Engineer: A tryptophan, the bulkiest of side chains, sits among the hydrophobic residues at this site on a bacterial polymerase nucleotidyl transferase domain-containing protein.

The target is: MAEKLLVDIERSVRELCAERGIPVESVRFFGSRVLGMAQEESDVDIVLVSPAFEGKDIFQRTGMAKGIHRALVKRFKVPFDIVFCSVSDWLHGSSPLLQEIRRVA

The starting nanobody is: EVQLQASGGGLVQAGGSLRLSCAASGRTSRILISAWFRQAPGKEREFVTAILRSSGRTSYTDSVKGRFTISRDNAKNTVYLEMNSLKPEDTAVYYCATSVFYSTTDYRTPNFYDYWGQGTQVTVSS

A model of the two together, with the target as the first chain:
């Protein structure tokens, strides 16, 4: 696992969020690539935690983050999977997807 | 889920040494990072050190560099903190914590971690 790649990705995520007015509480990596067990085609798996996602559904959050996924794929040339969480979702583990990530990860 | 058991604390004179252990059980295969935090009376819980499970890369708070060493034994699902040249200001309850997530900037923050041990008291007398 190359720590420099993750630093560059996190920096890009924070910059893309800043361009869209999305404050970033944290950028969290998980899954097989971070564990050093990835095959070449595996996604870079990210949870983006923002207070701006509070009270918003998945469609609203995706709309707020429009273009971030495309910009990351263009810059880093690898597939990404990005989960959008509010601070409340993160702290309470209330997101079904977050619960699934923790259960199987 | 993951359960953590911290042990190895005690009373030691200044200049002495202690070795803390943090044994993980449960669904441990996805742990990415383990850390030690400490909390002195009347203070907030503060970052001490962390280790990445796969690479073994470490980070230390400045006040413990050169004195404390974190290590891991992945086969035993155990993380260690070797504390040398102990000072009275190291007196605190020491907590281990783990996460199945990693962040390059937030791993020093307690709220980053999913699972916590109950803590072990370290008391350093002069």

How do they meet?

Analyst: All structures and binding effects here are computed, with none measured, and numbering runs sequentially along each chain. That tryptophan is the target's Trp90, contacted by binder Phe101. The nanobody's CDR3 runs along the target strand from Glu25 to Phe29 and the helix bearing Glu3 and Glu10, while CDR1 reaches Val34, Leu35 and the C-terminus. Each variant is compared with the template, the best design so far.

Engineer: How would Ile31Val change the interaction with the target?

Analyst: It likely wouldn't change it, by the prediction. This CDR1 position only grazes target Leu35 with either side chain, so the missing methyl group probably had little to do. The template keeps isoleucine.

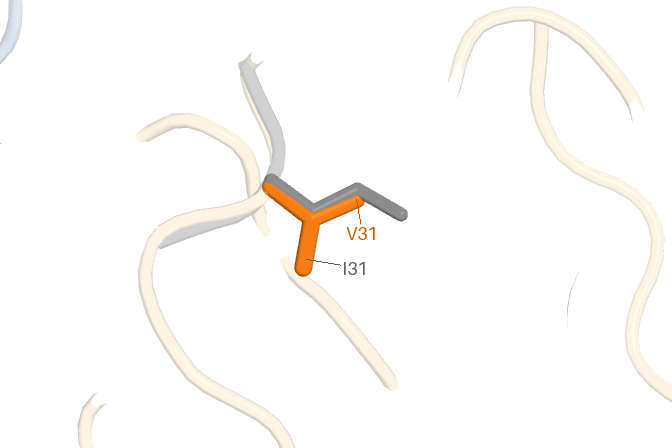
Ile31Val, with the old side chain gray and the new one orange; target residues are blue in close-ups, but none is near enough here. Throughout, dashed lines are the polar contacts of just the one model drawn; some don't hold up in repeat predictions, and the text doesn't count them.

Engineer: Does the Asp114Gly variant show enhanced affinity over the template?

Analyst: No, predicted affinity is diminished. Asp114 in CDR3 forms a salt bridge with target Arg102, which glycine cannot make. That loss may be the cause, though the variant has no reliable pose to inspect.

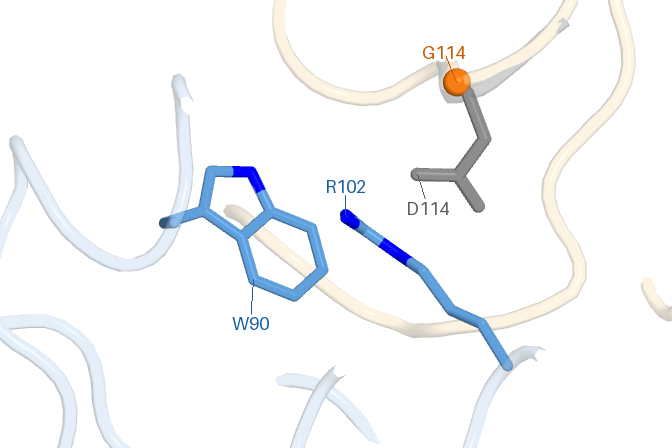
Asp114Gly laid onto the template's pose, with target Trp90 and Arg102.

Engineer: Is Asp106Gly enhancing, neutral or detrimental?

Analyst: Detrimental, as modelled. Asp106 in CDR3 only brushes target Arg14 and the strand from Glu25 to Val27, and the variant's placement is uncertain. Losing a negative charge near Arg14, or loosening the loop with glycine, could be responsible.

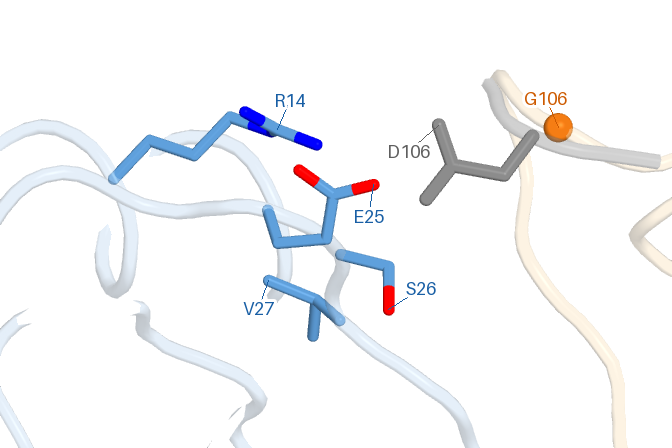
Asp106Gly, with target Arg14, Glu25, Ser26 and Val27.

Engineer: What's the verdict on Asp114Phe?

Analyst: Unfavourable, with weaker predicted binding and no dependable pose. An aromatic ring cannot replace the charge pairing with target Arg102, so added bulk seems no better an answer than glycine. Aspartate stays.

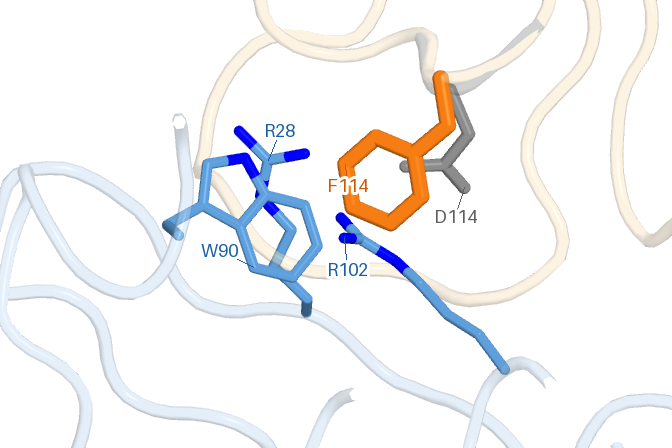
Asp114Phe laid onto the template's pose, with target Arg28, Trp90 and Arg102.

Engineer: Gain, loss or no change from Val100Thr?

Analyst: A predicted gain. Val100 in CDR3 makes only glancing contact with target Phe29, Phe30, Arg102 and Ala105. Threonine is similar in size but has a hydroxyl, and it hydrogen-bonds to the backbone of Ala105 while packing against that residue, which plausibly explains the benefit. Binder Phe101 also trades contact with target Arg102 for Ala105. This variant becomes the template.

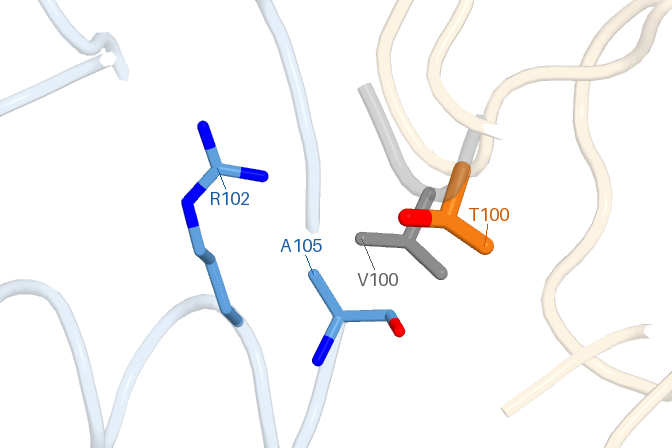
Val100Thr, with target Arg102 and Ala105.

Engineer: How does Phe101Trp affect the binder's recognition of the target?

Analyst: Predicted recognition suffers badly. Phe101 nestles among target Arg28, Phe30, Trp90, Ile101 and Ala105. No trustworthy pose emerges with tryptophan, but the larger ring system may fit poorly in a space that suits a phenyl group.

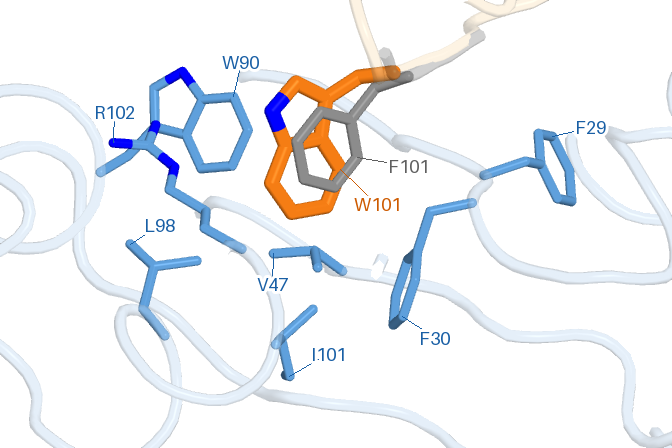
Phe101Trp, with target Phe29, Phe30, Val47, Trp90, Leu98, Ile101 and Arg102.

Engineer: What would Tyr102Phe do to the interaction?

Analyst: It is expected to weaken it. Tyr102 in CDR3 rests against target Leu6 and pairs backbone to backbone with Phe29. Phenylalanine could in principle do both, so those contacts don't explain the drop, and the variant's pose is unresolved. The hydroxyl may matter: tyrosine hydrogen-bonds to target Glu3 in the starting design, though not in this template.

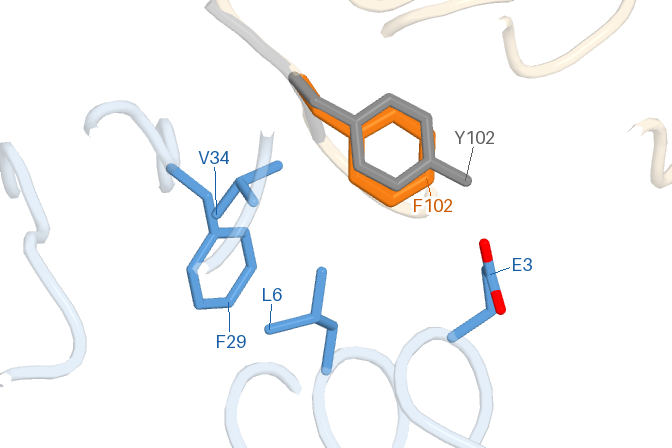
Tyr102Phe, with target Glu3, Leu6, Phe29 and Val34.

Engineer: Does Leu32Phe enhance affinity over the template?

Analyst: No, computed affinity is comparable. Either side chain at this CDR1 position lies against target Val34 and Leu35. That hydrophobic patch appears to accept a ring without rewarding it, and leucine stays.

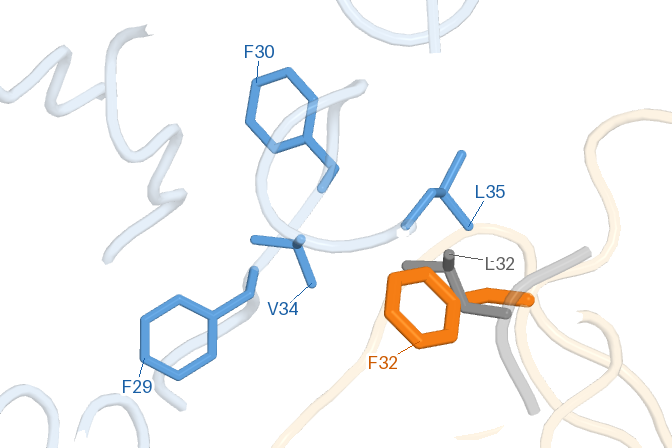
Leu32Phe, with target Phe29, Phe30, Val34 and Leu35.

Engineer: How would you classify Tyr102Asn together with Asp114Tyr?

Analyst: Detrimental to predicted affinity, with no convincing pose. Asparagine removes the ring that meets target Leu6, and tyrosine removes the charge facing target Arg102. Other substitutions at both positions also fare worse, so either or both could be responsible.

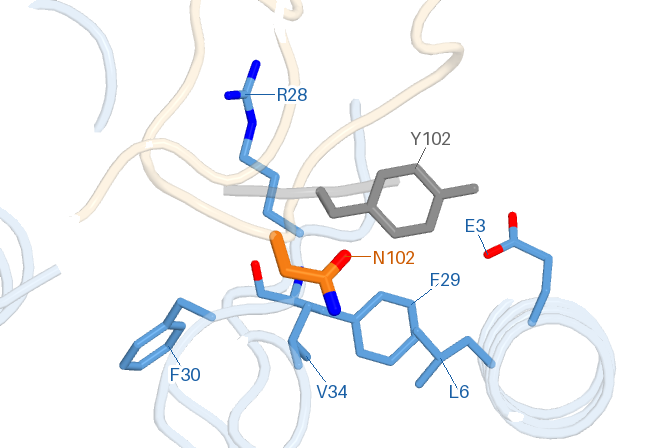
Tyr102Asn laid onto the template's pose, with target Glu3, Leu6, Arg28, Phe29, Phe30 and Val34.

Engineer: And the verdict on Phe112Glu?

Analyst: Very unfavourable, with much weaker predicted binding. Phe112 in CDR3 packs against target Arg28 and hydrogen-bonds to it through its own backbone. Glutamate might seem a natural partner for arginine, yet the variant finds no reliable placement. A broad face against the arginine seems more useful here than an opposite charge.

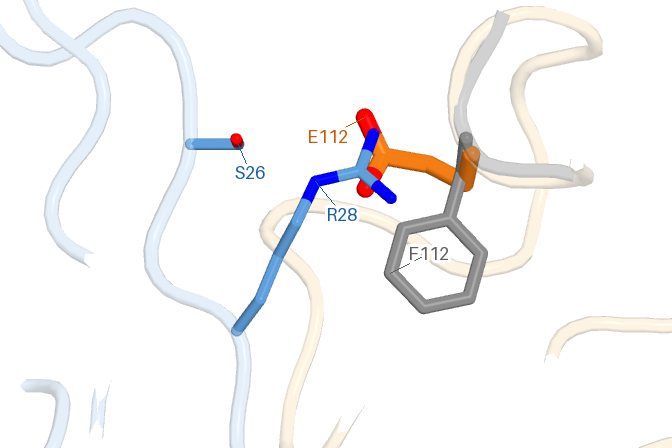
Phe112Glu laid onto the template's pose, with target Ser26 and Arg28.

Engineer: Is Asn111Arg a gain, a loss or no change?

Analyst: A gain, as computed. Asn111 in CDR3 just skims target Arg28, whereas arginine forms a salt bridge with target Glu25. Its length and positive charge apparently put a little-used position to work. Arg111 joins the template.

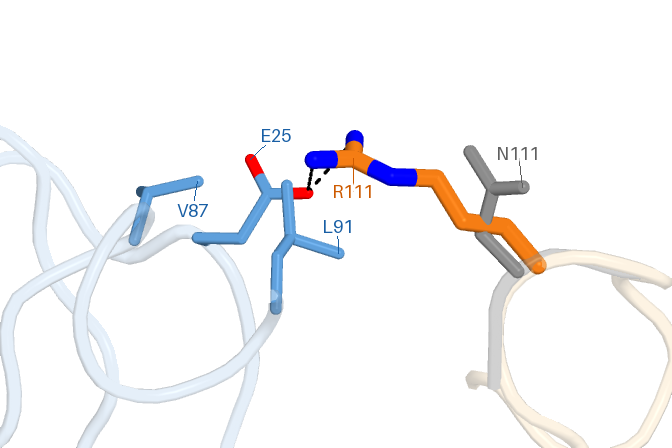
Asn111Arg, with target Glu25, Val87 and Leu91.

Engineer: Can you help me understand what Ile51Lys does to recognition?

Analyst: Recognition improves in the prediction. Ile51 in CDR2 has marginal contact with target Met1, and lysine has no consistent partner, so the effect looks indirect. Binder Ile33, Leu52 and Arg57 lose their packing with Met1, while binder Arg57 and Tyr102 settle against target Glu3, with Tyr102 regaining its hydrogen bond. That rearrangement may be the benefit. Lys51 is carried forward.

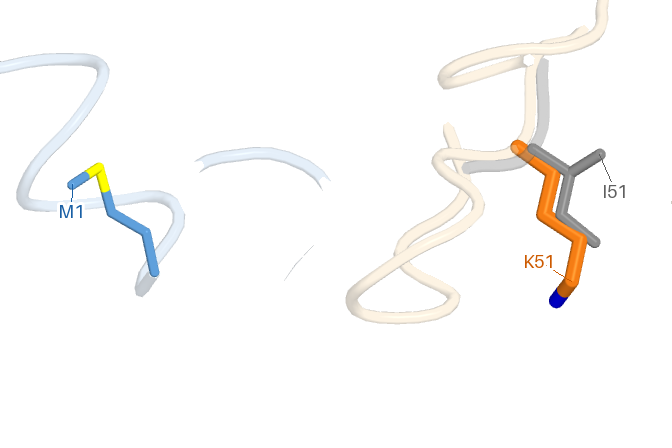
Ile51Lys, with target Met1.

Engineer: How would Asp114Ile change the interaction?

Analyst: It would weaken it greatly, according to the prediction. In this template Asp114 no longer bridges to target Arg102 and only grazes Arg28, while isoleucine makes no lasting contact. So small a change doesn't explain so large a loss. Aspartate may also support the loop's shape or complement the nearby positive charge.

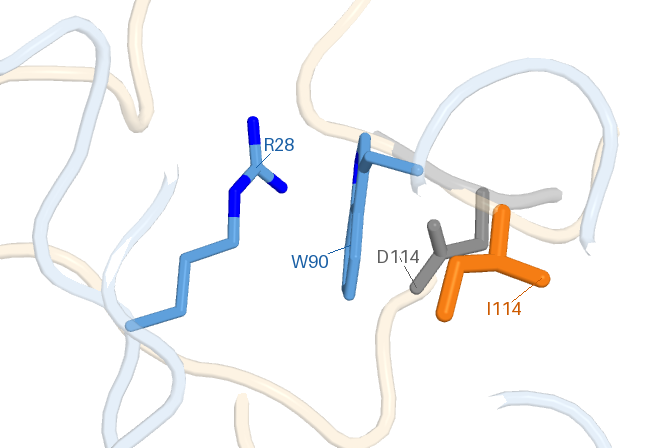
Asp114Ile, with target Arg28 and Trp90.

Engineer: Does the variant with Arg27Lys and Asp106Tyr show enhanced affinity?

Analyst: No, predicted affinity is sharply diminished, and the pose is uncertain. Arg27 in CDR1 hydrogen-bonds to the backbone of target Arg103, which the shorter lysine might miss. Binder Asp106 now forms a salt bridge with target Arg14, despite lying near the like-charged Glu10, and tyrosine cannot supply that pairing. The two effects can't be separated.

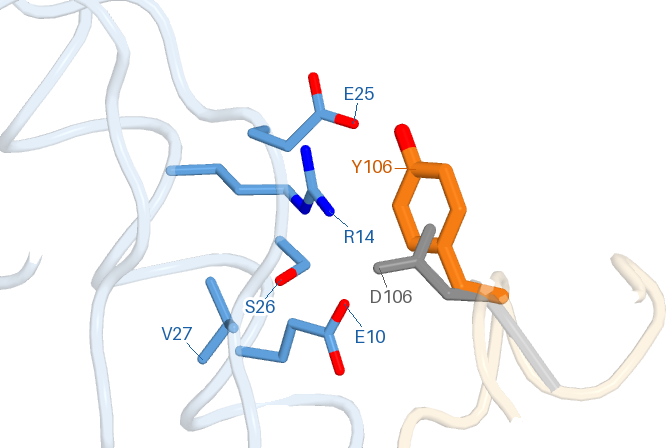
Asp106Tyr laid onto the template's pose, with target Glu10, Arg14, Glu25, Ser26 and Val27.

Engineer: On the current template, is Ile31Val enhancing, neutral or detrimental?

Analyst: Neutral again in the prediction. Both side chains still sit at the fringe of target Leu35, so the intervening substitutions seem to have given this position no new role. Isoleucine remains.

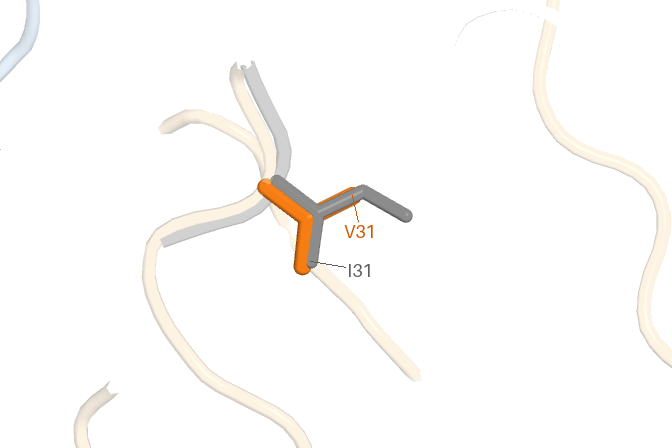
Ile31Val on the updated template, with no target residue near enough to draw.

Engineer: What's the verdict on Phe101Trp combined with Thr104Met?

Analyst: Strongly unfavourable for modelled binding. Tryptophan keeps the phenylalanine's neighbours and adds target Val47. Methionine, in CDR3, retains the packing on target Leu6 and Val7 and the backbone bond to Glu10, but loses threonine's side-chain hydrogen bond to Glu10. Binder Ser103 also loses its bond to the backbone of target Val27.

New contacts appear, including hydrogen bonds from binder Ser55 to target Glu3 and from binder Asp106 to the Val27 backbone, without rescuing the variant. Phe101Trp alone is very costly on an earlier template, so methionine's share is unknown.

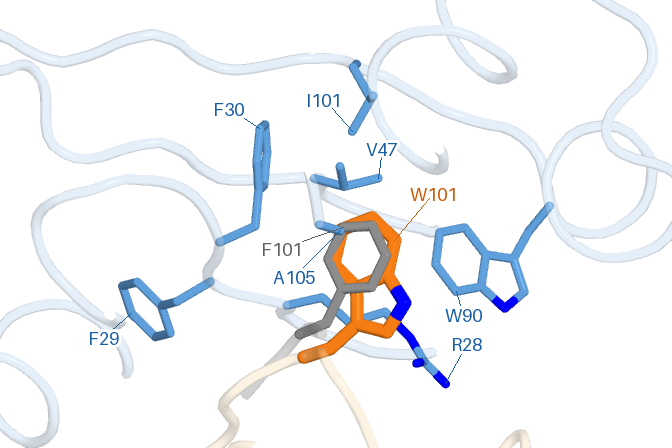
Phe101Trp, with target Arg28, Phe29, Phe30, Val47, Trp90, Ile101 and Ala105.

Engineer: Gain, loss or no change from Leu32Ile with Asp106Glu?

Analyst: A predicted gain. Binder Ile32 keeps target Val34 and Leu35 and adds Phe30, although binder Arg30 loses contact with Leu35. Binder Glu106 preserves the salt bridge to target Arg14 and remains close to Glu10. Probably thanks to its extra methylene, it also packs against target Ser26 and hydrogen-bonds to both Ser26 and the Val27 backbone. Neither substitution can be credited alone, and both enter the template.

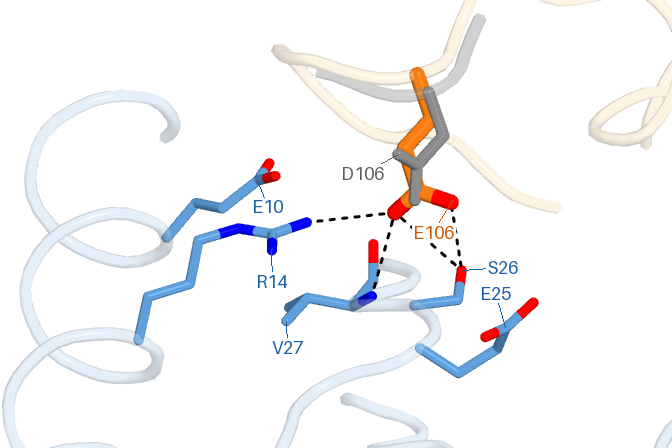
Asp106Glu, with target Glu10, Arg14, Glu25, Ser26 and Val27.

Engineer: How well does the binder recognise the target with Phe112Arg?

Analyst: Predicted recognition suffers severely. Arginine gains a salt bridge and a hydrogen bond with target Glu25, but gives up phenylalanine's packing and backbone bond with Arg28, and puts a positive charge beside it. Binder Ser103 loses its bonds to target Glu10 and Val27, and binder Thr105 its bond to Arg14. New contacts from binder Ser54 to target Val34 and binder Thr104 to target Phe29 don't compensate. With both charges faring badly here, losing the ring is a plausible common cause.

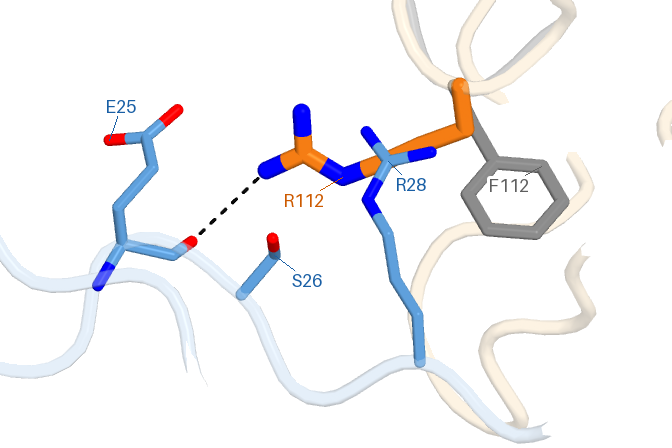
Phe112Arg, with target Glu25, Ser26 and Arg28.

Engineer: Which design comes out best overall?

Analyst: The one carrying Leu32Ile, Ile51Lys, Val100Thr, Asp106Glu and Asn111Arg. Its interface is confidently modelled, and its predicted binding is far better than the starting nanobody's.

Its sequence is: EVQLQASGGGLVQAGGSLRLSCAASGRTSRIIISAWFRQAPGKEREFVTAKLRSSGRTSYTDSVKGRFTISRDNAKNTVYLEMNSLKPEDTAVYYCATSTFYSTTEYRTPRFYDYWGQGTQVTVSS

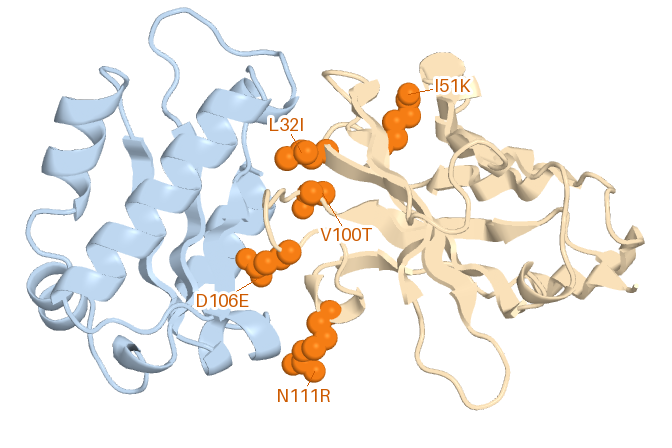
The whole final complex, with the target pale blue, the binder pale orange and the substituted side chains as orange spheres.

Engineer: What does this target want from a binder?

Analyst: The predictions favour an interface carried by CDR3 aromatics: Phe101 among target Phe30, Val47, Trp90 and Ile101, Tyr102 against target Glu3, Leu6 and Phe29, and Phe112 on target Arg28. Between them, small hydroxyl-bearing residues at binder positions 103 to 105 engage target Glu10, and an acid at 106 meets target Arg14, with glutamate also reaching the strand. In CDR1, a hydrophobic residue at 32 covers target Val34 and Leu35, while Arg27 and Arg30 hold the target's C-terminal backbone.

They also favour binder Thr100, Arg111 and Lys51, although none shows a firm direct contact in the final model. What they disfavour in the binder is enlarging Phe101 to tryptophan, removing the hydroxyl of Tyr102, putting either charge at 112, and giving up the acid at 106 or 114, even where its contacts look slight.